# Substitutions in a helical minibinder against a type III secretion protein

The target was a type III secretion system protein from Gammaproteobacteria. Its site ran along helices rich in arginine, lysine and glutamine, interspersed with hydrophobic residues.

Target sequence: MRLLANQYALIKTIAKRQQRIERQEQHYNLLLIEANNKKNELQQLALALTNEIPNYEKAGVYHFYSLQTRRRKQAVIISSLNICQAQIKEVDNKLKELNTQKTELIQLKLEAIKKQKKIQRYFERKNFEKQLYLDRLEQNEIQEMALYEQSNT

The starting binder had 63 residues, forming two helices joined by a loop.

Starting sequence: SLLEEMIKMVKQEKREVKREKKRFLRVMSNSGIDEKDIRYFTDLFDEELRDISRILRRLKRSR

A model of the two together, with the target as the first chain:
Amino acid sequence: MRLLANQYALIKTIAKRQQRIERQEQHYNLLLIEANNKKNELQQLALALTNEIPNYEKAGVYHFYSLQTRRRKQAVIISSLNICQAQIKEVDNKLKELNTQKTELIQLKLEAIKKQKKIQRYFERKNFEKQLYLDRLEQNEIQEMALYEQSNT
Amino acid sequence: SLLEEMIKMVKQEKREVKREKKRFLRVMSNSGIDEKDIRYFTDLFDEELRDISRILRRLKRSR
Repeated sequence: MRLLANQYALIKTIAKRQQRIERQEQHYNLLLIEANNKKNELQQLALALTNEIPNYEKAGVYHFYSLQTRRRKQAVIISSLNICQAQIKEVDNKLKELNTQKTELIQLKLEAIKKQKKIQRYFERKNFEKQLYLDRLEQNEIQEMALYEQSNT
Repeated sequence: SLLEEMIKMVKQEKREVKREKKRFLRVMSNSGIDEKDIRYFTDLFDEELRDISRILRRLKRSR
């Protein structure tokens, strides 16, 4: 049994919800990729900054006395590393939130798919019941006409 | 009638989408997600709501 045009319009309403959710899911995926890329960039910067911190335990061979200028440069590198690490934390928090929202959206998509199938089956069943009822009415009219003609003889 | 049942179902769908949008905005207010991205998501909700309203008007004219 096929759906009537108005019943199809209702099914299309629910399909629009699924389509919107899918577009939102795609946008979450883009945001997750962007955030992961930023995290990777910050991690590479943090590694580079860590590798530029002088090791005073080896100073006897490759370092002269600690100059005030060298200590100031070290302090800038350490400060930059702390800022970078704070930014990595912020991106990690954003990633967790984006993943939570995406997971909730996927559950809504599954619910929309189930709802669409349930409503489609409901209307298909209603259309079948209506057709069966109409078929019985038609058979009853044919039988009544046959009895009427038989009695007019 | 079956048409009135369908009209009620479309009205209910519209209410559910509005509720979903409201919950989304409430969650997003504290999320750290950029305002332009929040706007993108809400524009998708608003597009769906306009489509539902158009369908609802068509069903009501079919009475």

All structures and binding effects described here were computed, and none was measured in an experiment. Each variant was built from, and compared with, the best design so far. Substitutions always refer to the binder.

## 1. Met6Val + Glu16Asp + Phe24Glu

In the first helix, Met6 lay against target Asn6, Gln7 and Phe123, Glu16 formed salt bridges with target Arg17 and Lys115, and Phe24 grazed target Tyr28. The variant was a better predicted binder and became the best design so far. Val6 kept the Asn6 contact, Asp16 kept the Lys115 bridge, and Glu24 brushed target Gln24, Leu105 and Leu108. Binder Ser31 gained a hydrogen bond to target Glu97. No single substitution could be credited.

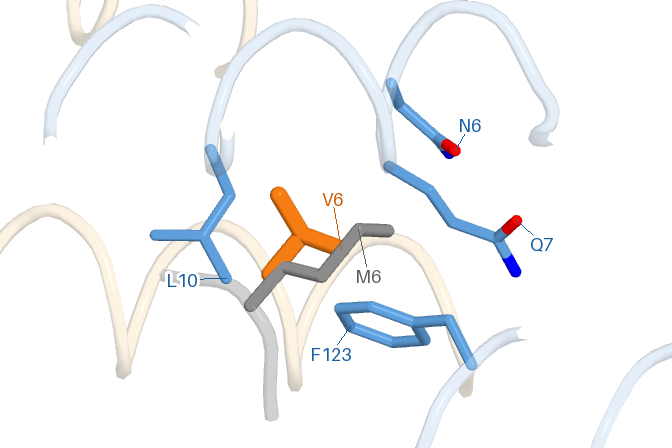
Met6Val near target Asn6, Gln7, Leu10 and Phe123, with the old side chain gray, the new one orange and target residues blue. Throughout, dashed lines are the polar contacts of just the one model drawn; the text follows the consensus of the predictions, so the two can differ.

## 2. Phe45Met

Phe45, in the second helix, rested on target Arg20. Replacing it brought a large predicted loss. Methionine still reached Arg20, so the contacts did not explain the result; a flat, rigid ring may support arginine better than a flexible chain does.

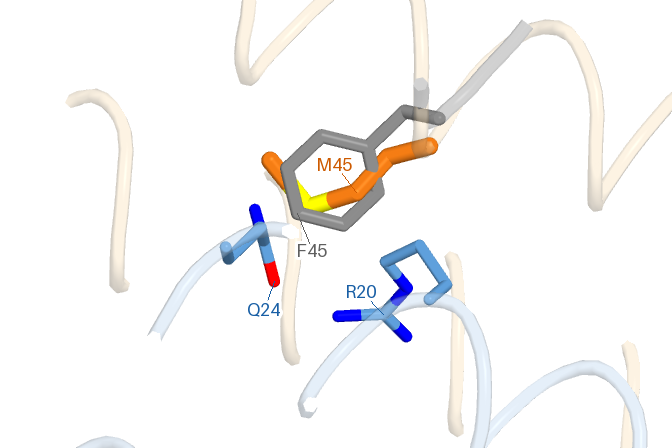
Phe45Met beside target Arg20 and Gln24.

## 3. Leu2Gln + Met9Arg + Glu13Leu

Leu2 skimmed target Gln7, and Met9 met target Leu10. Glu13 lay on target Thr13 and Ile14 while pairing with Arg17 and Lys115. This was a much poorer predicted binder. In a shifted pose, Gln2 reached target Lys126, Arg9 found no lasting partner and Leu13 made only glancing contacts. Losing the salt bridges and the hydrophobic contact at position 9 may both have mattered.

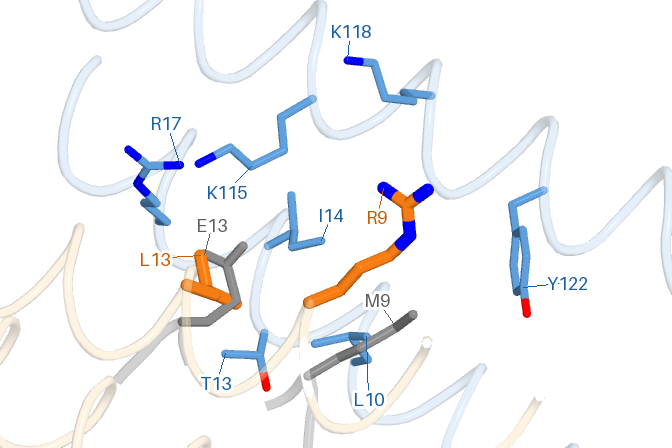
Glu13Leu and Met9Arg near target Leu10, Thr13, Ile14, Arg17 and Lys115.

## 4. Ile52Asn

Ile52, in the second helix, sat against target Thr13. Asparagine was expected to hurt binding severely, and the complex could not be placed with confidence. A polar amide probably suited neither the threonine's methyl group nor the packing of the binder's own helices.

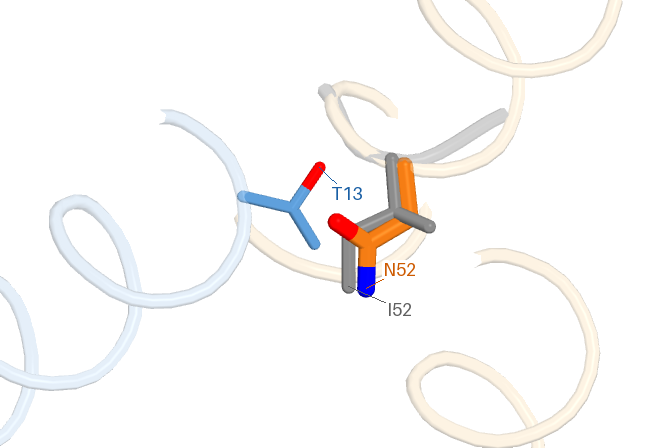
Ile52Asn by target Thr13, with the variant overlaid on the earlier pose.

## 5. Arg19Ala + Phe41Trp + Ile52Leu

Arg19 had no regular target partner, Phe41 contacted target Gln24, His27 and Tyr28, and Ile52 touched target Thr13. Predicted binding was essentially unchanged, and the variant was set aside. Ala19 stayed free and Leu52 retained Thr13, while Trp41 exchanged Tyr28 for target Arg20 and Arg23 in a shifted pose. Keeping an aromatic at 41 and a hydrophobe at 52 appeared tolerable.

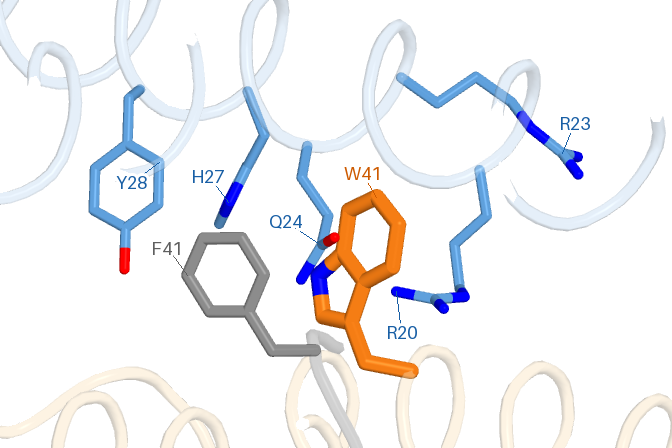
Phe41Trp among target Arg20, Arg23, Gln24, His27 and Tyr28.

## 6. Glu20Ala

Glu20, in the first helix, formed salt bridges with target Arg17 and Arg20. The substitution caused a large predicted loss. Ala20 made no sustained target contact, suggesting that these arginines needed the countercharge that glutamate had supplied.

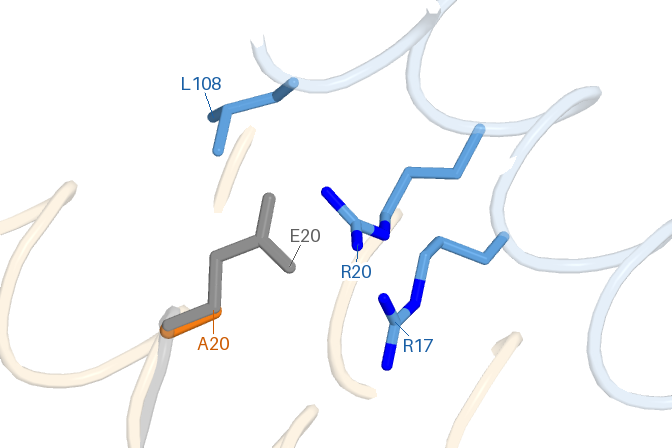
Glu20Ala near target Arg17, Arg20 and Leu108.

## 7. Glu13Lys + Leu44Trp + Glu47Asp

Glu13 paired with target Arg17 and Lys115, Leu44 leaned on target Arg23 and Gln24, and Glu47 bridged to that same Arg23. The combination was a far poorer predicted binder, with no reliable pose. Charge repulsion at 13, crowding at 44 and shorter reach at 47 were all plausible causes.

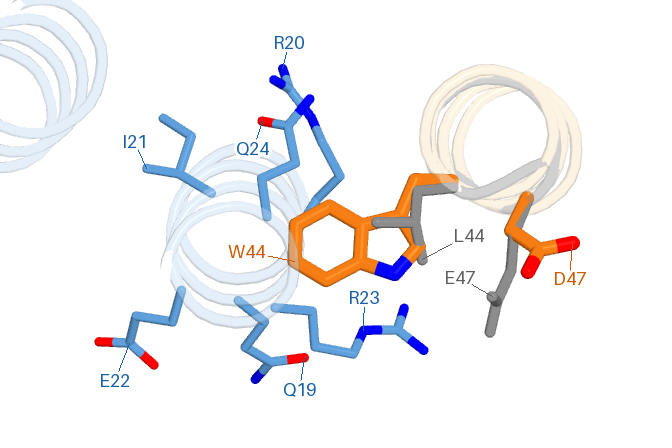
Leu44Trp and Glu47Asp near target Arg20, Arg23 and Gln24, with the variant overlaid on the earlier pose.

## 8. Glu13Ser + Met28Asn + Ile52Asn

Glu13 engaged target Arg17 and Lys115, Met28 lightly touched target Tyr28 and Gln101, and Ile52 covered target Thr13. The predicted loss was large, and the binding geometry uncertain. Ile52Asn had done as much alone, so the other substitutions could not be judged.

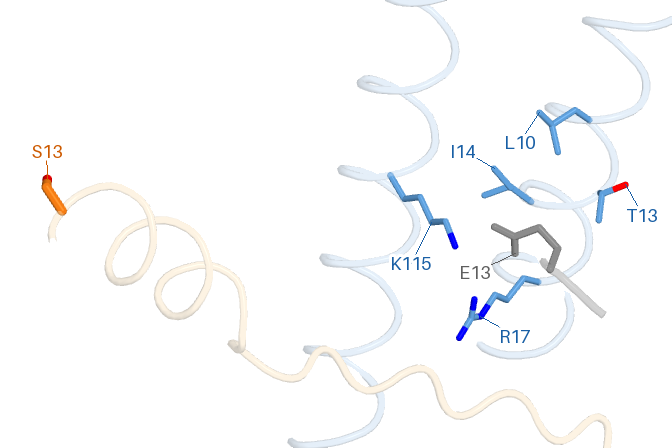
Glu13Ser near target Thr13, Arg17 and Lys115, with the variant superposed on the earlier pose.

## 9. Asp34Glu + Phe45Ala + Leu59Ser

Loop residue Asp34 had no consistent target contact, Phe45 supported target Arg20, and Leu59 touched target Asn6 and Ala9. Together the substitutions were expected to hurt binding. The binder adopted a different pose, with Glu34 grazing target Tyr122 and neither Ala45 nor Ser59 engaged. Trimming two hydrophobic side chains probably undermined the original arrangement.

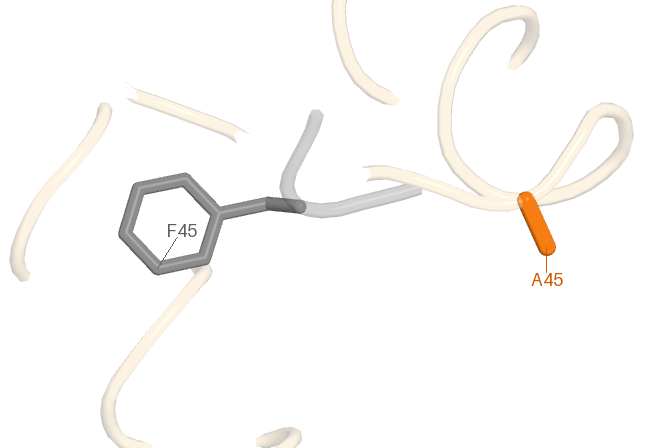
Phe45Ala, with the old binder laid onto the new pose and no target residue close enough to draw.

## 10. Leu44Tyr

Leu44, in the second helix, nestled against target Arg23 and Gln24. Tyrosine made a much poorer predicted binder, without a dependable pose. Like the earlier tryptophan, the ring may have been too bulky for this position.

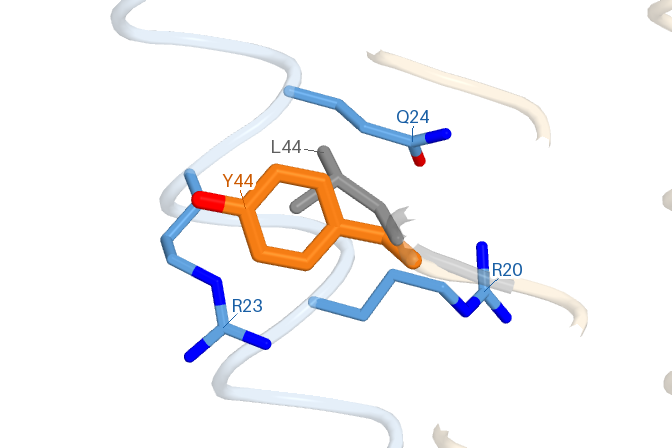
Leu44Tyr beside target Arg20, Arg23 and Gln24.

## 11. Leu3Tyr + Glu5Met + Asp51Arg

Leu3 brushed target Asn6, Glu5 hydrogen-bonded to target Tyr122, and Asp51 formed a salt bridge with target Lys16. A large predicted loss followed, and no convincing complex emerged. Placing arginine opposite Lys16 was a likely contributor, although it was not tested alone.

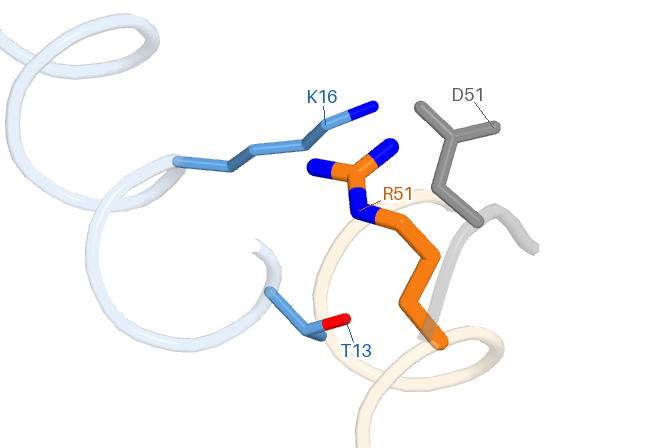
Asp51Arg near target Thr13 and Lys16.

## 12. Phe41Tyr

Phe41, in the second helix, lay against target Gln24, His27 and Tyr28. Adding a hydroxyl was expected to make little difference, and phenylalanine was retained. Tyr41 hydrogen-bonded to target His27 and the backbone of target Arg23. However, the pose shifted and first-helix contacts with target Asn6, Leu10 and Thr13 disappeared, perhaps offsetting the new bonds.

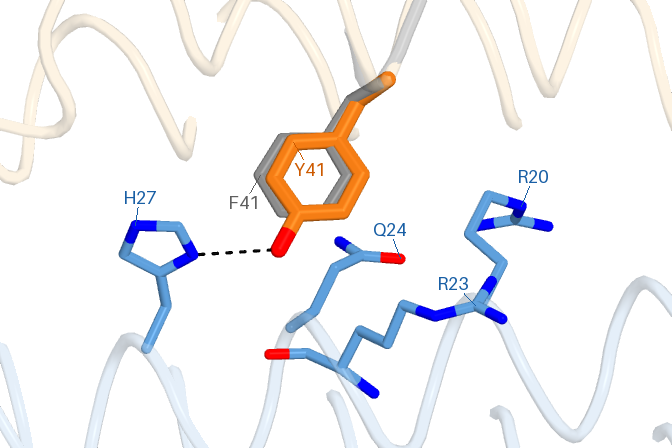
Phe41Tyr among target Arg20, Arg23, Gln24 and His27, with the old binder laid onto the new pose.

## 13. Glu24Met

Glu24 only skimmed target Gln24, Leu105 and Leu108. With methionine, the design was a poorer predicted binder. Met24 settled against Gln24, but binder Ser31 lost its hydrogen bond to target Glu97. The contacts gave no clear explanation, though added hydrophobic contact here seemed to offer no advantage.

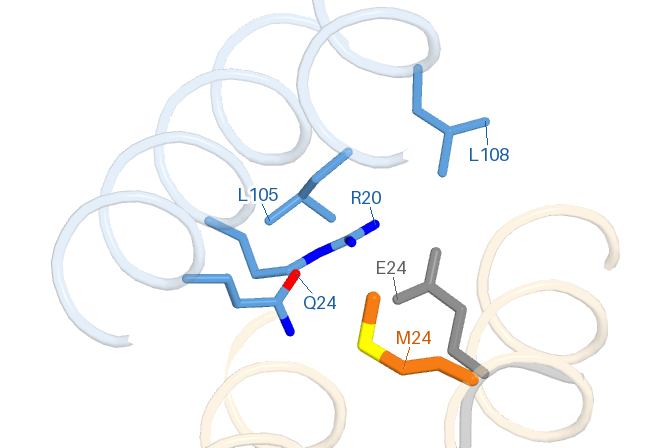
Glu24Met near target Arg20, Gln24, Leu105 and Leu108.

## 14. Arg23Leu + Met28Arg + Leu59Asn

Binder Arg23 had no stable target partner, Met28 grazed target Tyr28 and Gln101, and Leu59 rested on target Asn6 and Ala9. These substitutions were expected to hurt greatly, and the pose was unresolved. Polar replacements for Met28 and Leu59 may have removed useful packing, but their effects could not be separated.

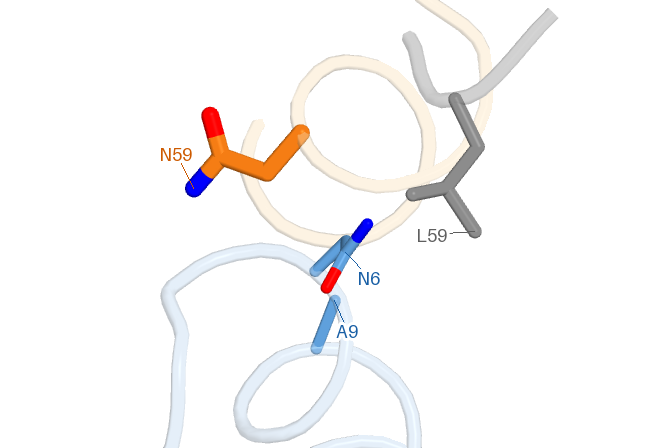
Leu59Asn by target Asn6 and Ala9, with the variant overlaid on the earlier pose.

## 15. Glu5Asp

Glu5, near the binder's N-terminus, hydrogen-bonded to target Tyr122. Shortening it left predicted binding about level, and the substitution was not kept. Asp5 made no persistent target contact, implying that the bond contributed little.

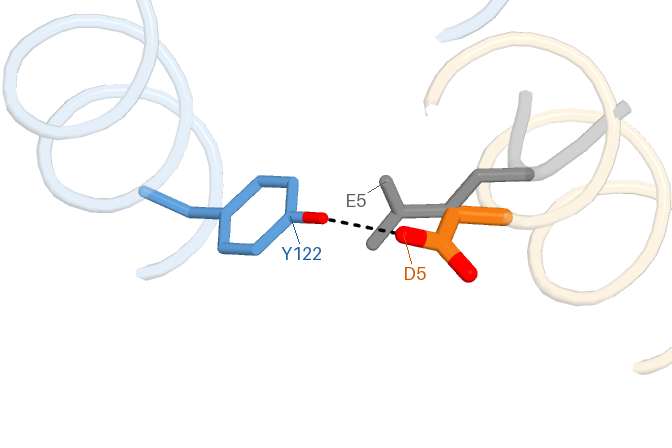
Glu5Asp beside target Tyr122.

## 16. Glu13Tyr + Glu20Trp + Ile52Thr

Glu13 and Glu20 paired with target Arg17, and with target Lys115 and Arg20 respectively, while Ile52 met target Thr13. The result was a large predicted loss with no trustworthy pose. Removing both acids probably left the basic patch uncompensated, and threonine reduced the hydrophobic surface at 52.

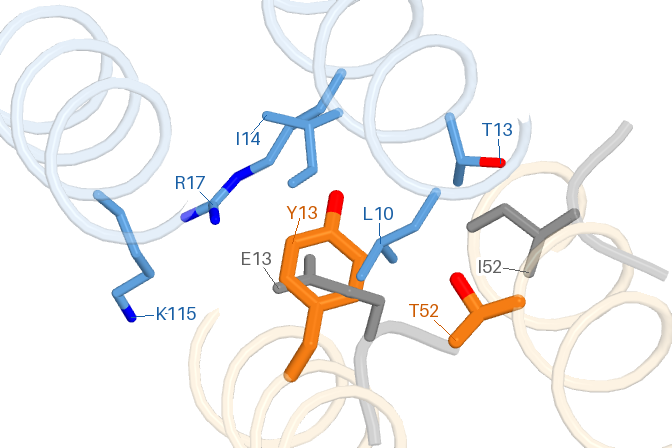
Glu13Tyr and Ile52Thr near target Leu10, Thr13, Ile14, Arg17 and Lys115.

## 17. Glu24Arg

Glu24 made only slight contact with target Gln24, Leu105 and Leu108. Reversing its charge gave a predicted gain, and the variant became the best design so far. Arg24 hydrogen-bonded to target Tyr28 and formed a salt bridge with target Glu104, although binder Ser31 lost its bond to target Glu97. Arginine's length and positive charge probably secured a pairing unavailable to phenylalanine, glutamate or methionine.

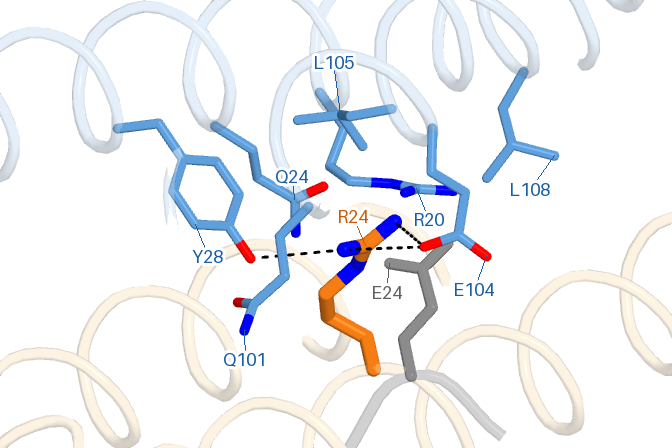
Glu24Arg among target Gln24, Tyr28, Gln101, Glu104, Leu105 and Leu108.

## The final design

Variant 17 was the best overall and a far better predicted binder than the start, with a confidently modelled interface. It carried Met6Val + Glu16Asp + Phe24Arg.

Final sequence: SLLEEVIKMVKQEKRDVKREKKRRLRVMSNSGIDEKDIRYFTDLFDEELRDISRILRRLKRSR

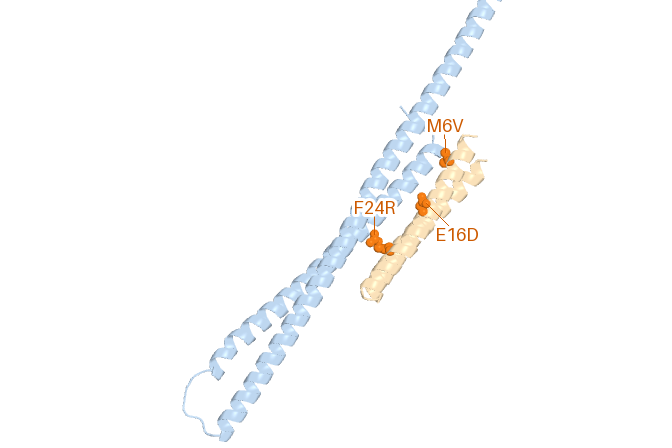
The final complex, with the target pale blue, the binder pale orange and side chains differing from the start as orange spheres.

## What the predictions favored

The predictions favored matching charge locally. Binder Glu13, Asp16, Glu20, Glu47, Glu48 and Asp51 faced the basic patch of target Lys16, Arg17, Arg20, Arg23 and Lys115. The evidence was clearest for Glu20, while Glu13 was replaced only in combinations, all predicted losses. Farther along, target Glu104 and Tyr28 were best served by arginine at binder position 24.

Packing called for well-fitted side chains on the second helix: leucine at 44, phenylalanine at 45, and isoleucine or possibly leucine at 52. Position 41 accepted each aromatic tried, and the hydrogen bond from position 5 appeared dispensable.

The changes to avoid were removing or reversing the acids opposite the basic patch, placing a large ring at 44, giving up the ring at 45, and making 52 polar. Extra contacts alone did not ensure a predicted gain.